How does a small helical protein hold a surface that mixes charged side chains, nonpolar patches and exposed backbone? Polar groups need partners when they give up their water, while nonpolar ones need a close fit. This is the problem posed by the stress-response A/B barrel domain-containing protein from Tilletia, paired here with a 93-residue minibinder. All structures and binding effects come from computer modelling, not from measurement.

The target sequence, possibly one domain of the protein: MVFIHVVLVKVKPEVASSKLDEFIAHVDSLKSLDVVKEKCTAVGHGPPVIADRAQGFDYGLYTHFNSRADYEVYRDDPAHRDFVRTILAPNTDSVLAYDFDNP

The starting binder: SEAAARANAESLARLLRRFKEALGLPDSPDFTRRFDRAVGEVAEYVFRNPGGTTAELIEVVERAMGEVARQSSGRDRRLVERFLRRVVSFMNA

Folding the sequences together gives this model.
């Protein structure tokens, strides 16, 4: 049983046009968090392959966990909360979180 | 530590004010007073509960900002409700 946490964002236009590489590097830094190393079984991120189908979302991130409980440890972790506050919130106009089980 | 708890509370307060500006919430004196009071309630919760879960924090934010919404009408109420949805969506990211 794997818990799948998918996050799609709409990157702010000014970030997309002039700071996209910096934003991507910051998203990638999630892999360095202790809670991610301890709790996630997979992490990945990238832009949409077919942008016309993405409904305006222009970047995605996924994290996989062995259980919902492990995801909740990640969600509540101070370093992850700091990532949301300092990387996601200032650089994006919108966030969609979509979670499901993968038996 | 007390210093870490204060920093977390101030950081959350700054985040809430950033969303207020980004979504164009009202800046009238009355609205600002009510909004700042709600931010203070949330920040105090964070300061006193450094080990609190995200679910508990969302409940506090919903309660404090829900009061601001209930004391607003028309467009102002809709803006506060949109603000709340945006904040909760980011907290669940």
């Amino acid at each position: 049983m794997v818990f799948i946490h998918v996050v799609l964002v709409k990157v702010k236009p000014e970030v997309a046009s002039s700071k996209l590489d910096e934003f991507i590097a910051h998203v990638d830094s999630l892999k360095s968090l202790d809670v991610v190393k301890e709790k996630c079984t997979a992490v990945g991120h990238g832009p949409p392959v077919i942008a016309d189908r993405a409904q305006g979302f222009d970047y995605g991130l996924y994290t996989h966990f062995n259980s919902r409980a492990d995801y909740e440890v990640y969600r509540d972790d101070p370093a992850h909360r700091d990532f949301v506050r300092t990387i996601l919130a200032p650089n994006t106009d919108s966030v969609l979180a979509y979670d499901f089980d993968n038996p | 530590s007390e210093a870490a708890a204060r920093a977390n509370a101030e950081s959350l307060a700054r985040l809430l004010r950033r969303f207020k500006e980004a979504l164009g919430l009202p800046d009238s004196p009355d609205f600002t007073r009510r909004f700042d009071r709600a931010v203070g309630e949330v920040a105090e919760y964070v300061f006193r509960n450094p080990g609190g879960t995200t679910a508990e924090l969302i409940e506090v934010v919903e309660r404090a900002m829900g009061e601001v919404a209930r004391q607003s009408s028309g467009r102002d109420r809709r803006l506060v409700e949109r603000f709340l949805r945006r904040v909760v969506s980011f907290m669940n990211a």

Each mutant is made from, and compared with, the current lead, which is initially the starting binder.

What does R14M do in the binder's first helix? R14 has no consistent contact with the target. Predicted affinity is essentially unchanged, and the starting binder remains the current lead. M14 finds no lasting partner either, which probably explains why removing the charge matters so little.

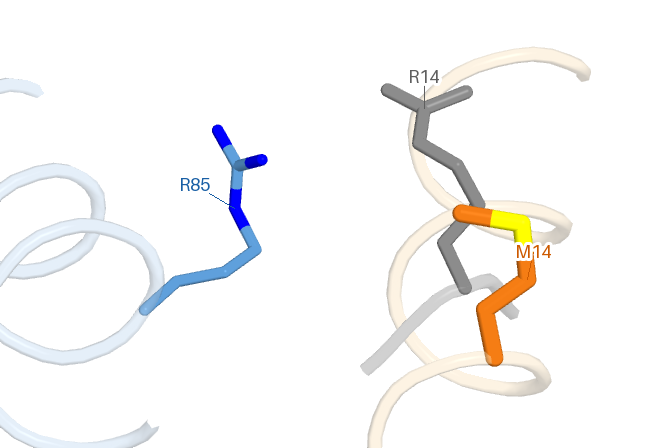
R14M is shown near target R85, with the old side chain in gray, the new one in orange and the target in blue. Here and below, any dashes link polar atoms that lie close in one sampled model; the description keeps to bonds found in a majority of the models.

What about L15M, one position along? Binder L15 rests against target R85. Predicted binding is much stronger, and this mutant becomes the current lead. M15 keeps the contact with R85 and also reaches target A89. Methionine is longer than leucine and unbranched, which may let it lie along the arginine's hydrocarbon stem while meeting the alanine's methyl group.

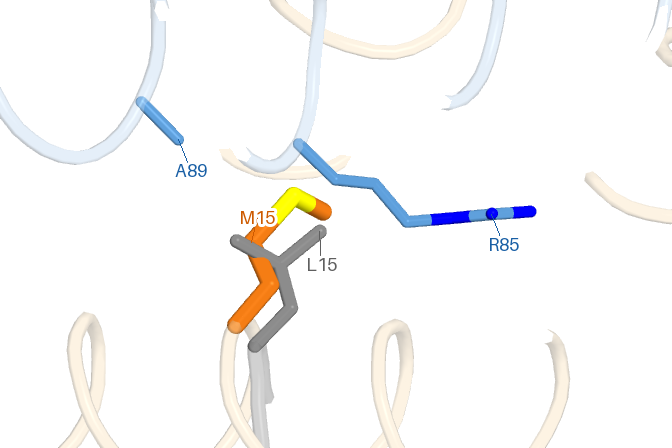
L15M is shown with target R85 and A89.

How does R86N affect the binder's fourth helix? R86 donates a hydrogen bond to the backbone of target D93. Predicted affinity decreases, so the change is set aside. N86 only grazes target D93 and S94, and binder F90 loses contact with target V84. In this setting the shorter side chain seems unable to replace arginine's bond, and new bonds from binder N92 to target Y71 and R75 apparently do not compensate.

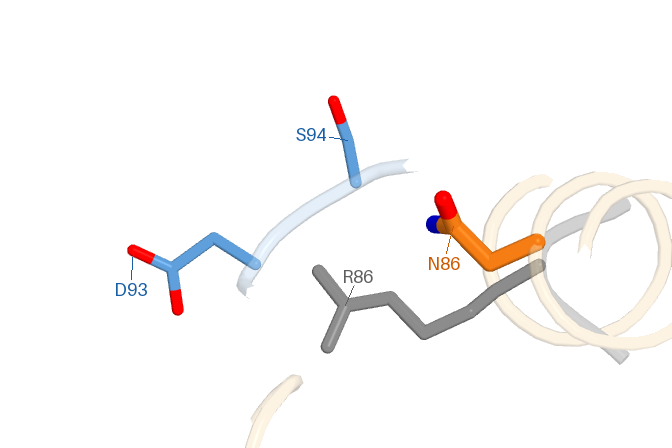
R86N is shown with target D93 and S94.

And if the same arginine, bonded to the target's D93 backbone, is replaced through R86P? Predicted binding is far weaker, and the current lead stands. P86 has no stable target contact, binder F19 leaves target A89, and binder F90 leaves target V84. Proline lacks the backbone NH that a helix uses for hydrogen bonding, so it probably distorts helix 4 as well as removing a contact.

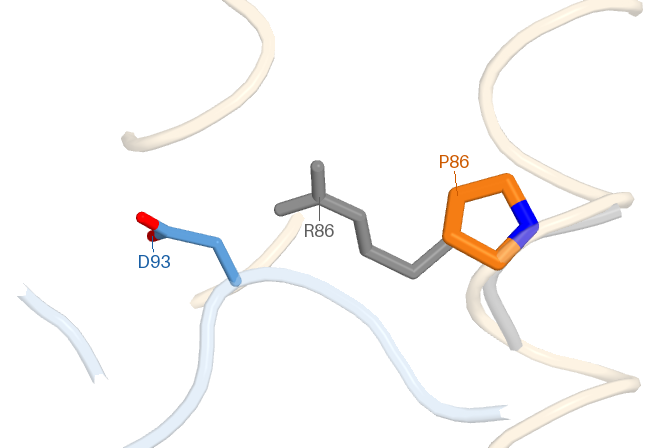
R86P is shown with target D93.

Does A93L matter at the binder's C-terminus? A93 bonds to target H5 through its backbone and touches target V7. Predicted affinity stays about level, so alanine is retained. L93 preserves both interactions and adds contact with target V84 and V95. There appears to be room for leucine, but the contacts do not explain why filling it brings no benefit.

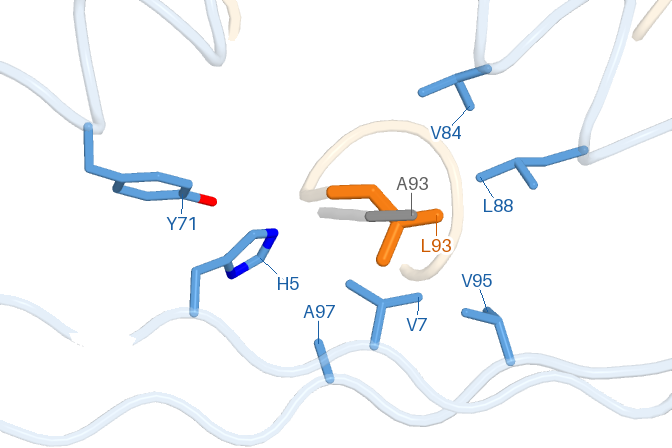
A93L is shown among target residues including H5, V7, V84 and V95.

What happens when R18I, R86N and F90L come together? Binder R18 lies against target P90, R86 bonds to the target's D93 backbone, and F90 sits among target V84, L88, A89 and V95. The combination is predicted to improve binding, and all three changes enter the current lead.

I18 and L90 keep their predecessors' nonpolar partners. N86 now bonds to target S94 and the V95 backbone, binder S89 also bonds to that backbone, and binder F19 reaches target T92 and D93. Smaller side chains may let helix 4 settle against the target strand. No single change can take the credit, but since R86N alone lowers predicted affinity, its surroundings seem to matter.

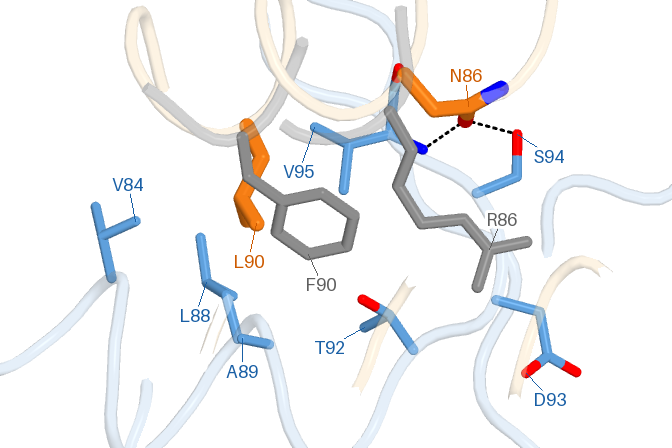
F90L and R86N are shown with target residues including V84, L88, A89, S94 and V95.

What follows from G52A, in the loop before the binder's third helix? G52 makes a backbone hydrogen bond to target R81. Predicted affinity increases, and the change is carried forward. A52 makes the same bond, while binder S11 gains one to target R85. The added methyl group has no target partner, so it may act by restricting a flexible loop to a useful shape.

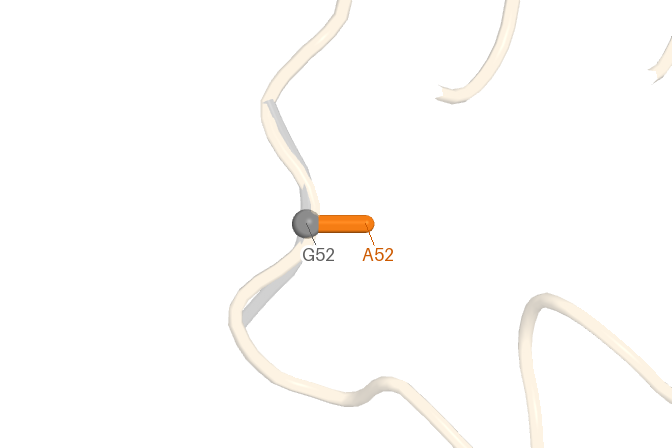
G52A is shown with no target residue close enough to be drawn.

How does L57R fare within helix 3? Binder L57 only brushes target R81 and R85. The change is predicted to impair binding severely and is dropped. R57 brings a positive charge close to target R81, and binder N8 and L12 lose their contacts with target R85. Repulsion is the likely cause, showing how a position with little direct contact can still be sensitive to charge.

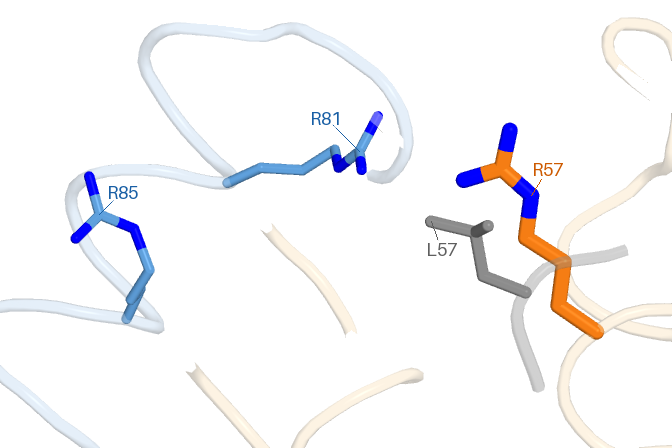
L57R is shown with target R81 and R85.

What is the effect of T54Y? Binder T54 lies against target R75 and hydrogen-bonds to its backbone, as well as to target D76 and R81. Predicted affinity decreases sharply, so threonine stays. The mutant cannot be placed reliably on the target, leaving its contacts unknown. A plausible reading is that tyrosine's large ring holds its hydroxyl too far out to serve threonine's compact network.

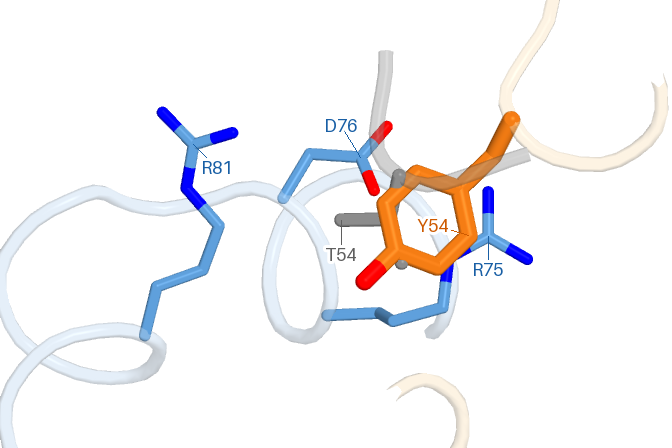
T54Y is shown with target R75, D76 and R81.

Does F19L alter the picture in helix 1? The ring of binder F19 spans target A89, T92 and D93. Predicted binding is about as strong as before, and the current lead keeps phenylalanine. L19 touches only A89, and binder N86 loses its bonds to target S94 and V95, while binder M15 picks up contact with A89. Either that gain offsets the losses or the lost contacts contribute little.

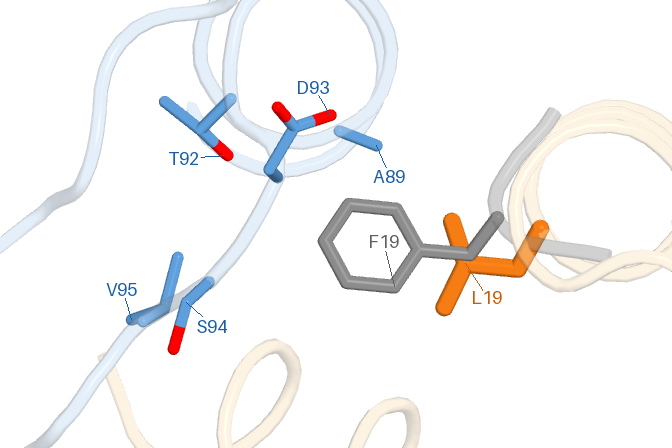
F19L is shown with target A89, T92, D93, S94 and V95.

What if F19L is joined by L90I and N92D? Binder F19 meets target A89, T92 and D93, and binder L90 meets target V84, L88, A89 and V95. Binder N92 bonds to target R75 and, through its backbone, to target H5 and Y71. Predicted binding is weaker, and none of these changes is kept.

L19 again touches only A89, and I90 loses V84 and L88. D92 forms a salt bridge with R75, but loses the H5 bond and sits near the negative charge of target D99. Because F19L alone is about neutral, suspicion falls on isoleucine's different branching or aspartate's charge, though this mutant cannot separate them.

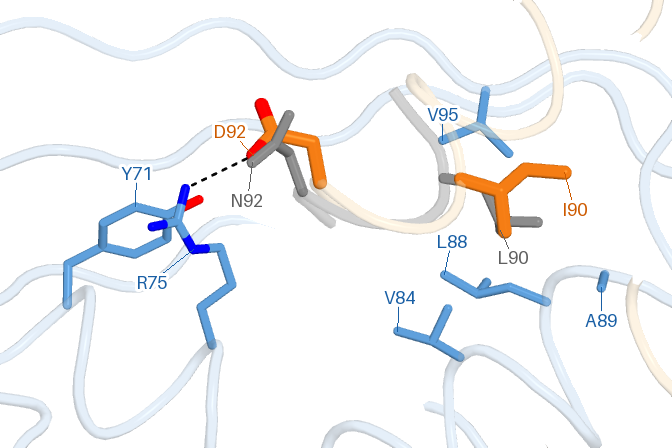
N92D and L90I are shown with target Y71, R75, V84, L88, A89 and V95.

How does the interface respond to S89R in helix 4? Binder S89 sits against target V95 and bonds to its backbone. Predicted affinity decreases greatly, and serine is retained. R89 makes only glancing contact with V95, without the bond, and binder F19 and N86 also lose contacts. Arginine is probably too bulky for a spot where the helix approaches the target strand so closely.

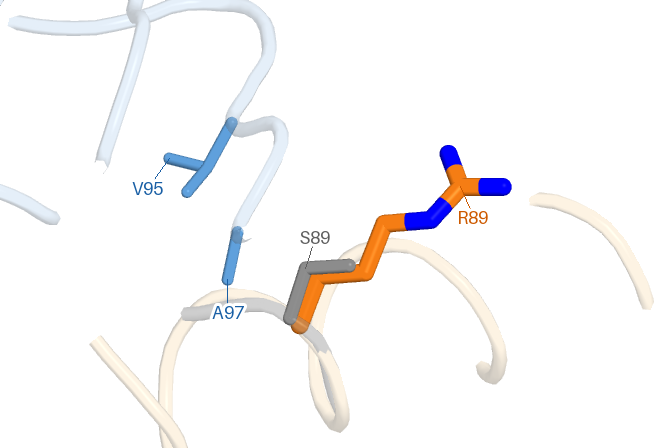
S89R is shown with target V95 and A97.

What does N92W do near the end of that helix? Binder N92 uses its backbone to bond to target H5 and Y71, and its side chain to bond to target R75. Much weaker binding is predicted, so the current lead is unchanged. W92 keeps the Y71 bond and leans on R75, but the hydrogen bonds to H5 and R75 disappear. A broad ring seems a poor substitute for those directional interactions.

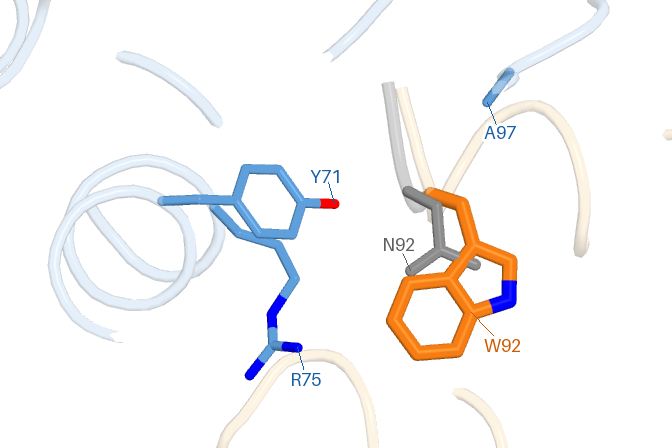
N92W is shown with target Y71, R75 and A97.

What comes of A55Y in helix 3? Binder A55 makes only slight contact with target R75. The change is predicted to impair binding and is not adopted. Y55 rests more fully on R75, while binder F19 loses target T92 and D93 and binder N86 loses its bond to target V95. The ring may shift the binder, but F19L tolerates the same losses, so the contacts do not settle the cause.

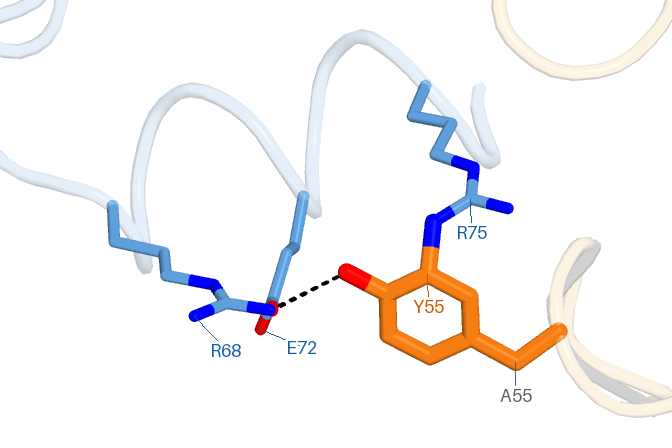
A55Y is shown with target R68, E72 and R75.

How does S89M compare with the serine that touches target V95 and bonds to its backbone? Predicted affinity decreases, and the current lead keeps S89. M89 spreads across target V95, L96 and A97 but cannot supply the hydrogen bond. Together with S89R, this suggests that a small hydroxyl-bearing side chain suits the position better than a long one, even one that covers more surface.

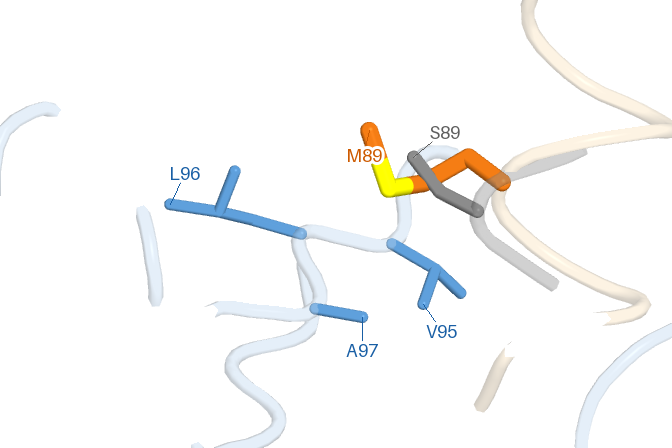
S89M is shown with target V95, L96 and A97.

What happens with L12F in helix 1? Binder L12 nestles against target R85. Predicted binding is weaker, so leucine stays. Despite its greater size, F12 scarcely reaches R85. The rigid, flat ring probably cannot adopt the angle that lets leucine fit against the arginine.

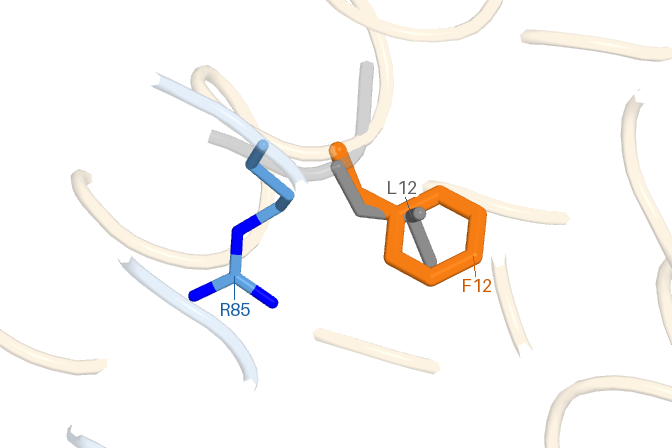
L12F is shown with target R85.

Does moving a branch point through I18L make a difference? Binder I18 contacts target P90. Predicted affinity hardly moves, and isoleucine is retained. L18 still meets P90 and adds target A89, which binder M15 also touches. The position seems to accept either shape of aliphatic side chain.

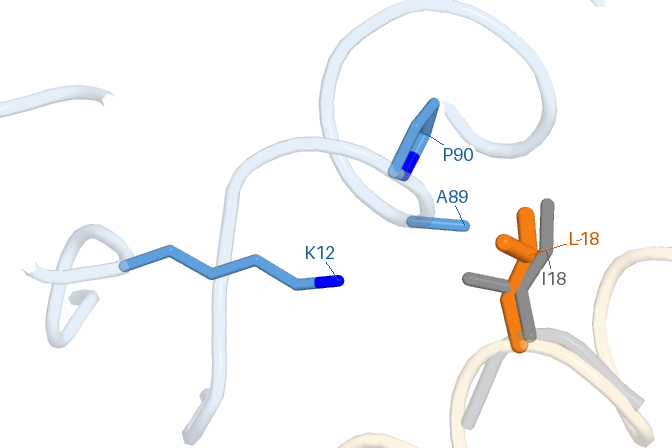
I18L is shown with target K12, A89 and P90.

Which design ranks highest overall? It is the mutant carrying L15M, R18I, G52A, R86N and F90L. Its interface is modelled with confidence, and its predicted binding is far stronger than that of the starting binder.

Its sequence: SEAAARANAESLARMLRIFKEALGLPDSPDFTRRFDRAVGEVAEYVFRNPGATTAELIEVVERAMGEVARQSSGRDRRLVERFLRNVVSLMNA

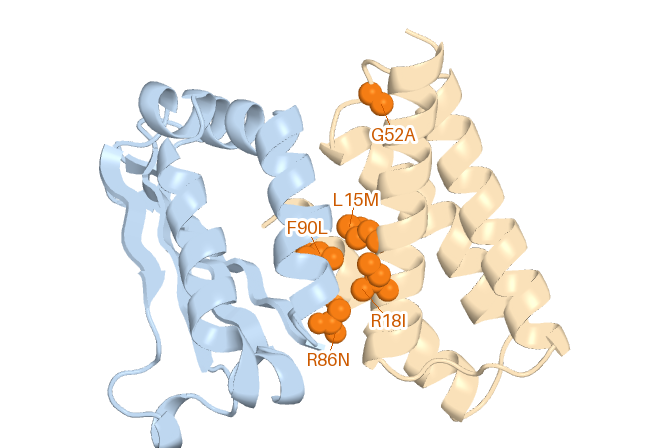
The final complex is shown with the target in pale blue, the binder in pale orange and the side chains that differ from the start as orange spheres.

What, then, does this target want from a binder? Along helix 1, the predictions favor surrounding target R85 with hydrogen-bonding side chains at binder N8 and S11 and nonpolar ones at L12 and M15. Methionine at 15 gives the largest predicted gain of any single change. Binder positions 18 and 19 cover the region around target A89 and P90 and accept more than one hydrophobic shape.

Around helix 3, they favor alanine at binder position 52 and threonine at 54, whose compact polar network engages target R75, D76 and R81. In helix 4, they favor short polar side chains facing the target strand at S94 and V95: serine at 89 and, in company with I18 and L90, asparagine at 86. Binder L90 covers the nonpolar patch of target V84, L88, A89 and V95, while binder N92 and A93 tie the chain's end to target H5, Y71, R75 and H80.

The predictions argue against a positive charge at binder position 57, proline at 86, long side chains at 89, and the aromatic replacements tried at 12, 54, 55 and 92. Extra contact alone is a poor guide to predicted affinity here, especially when it costs a well-placed hydrogen bond.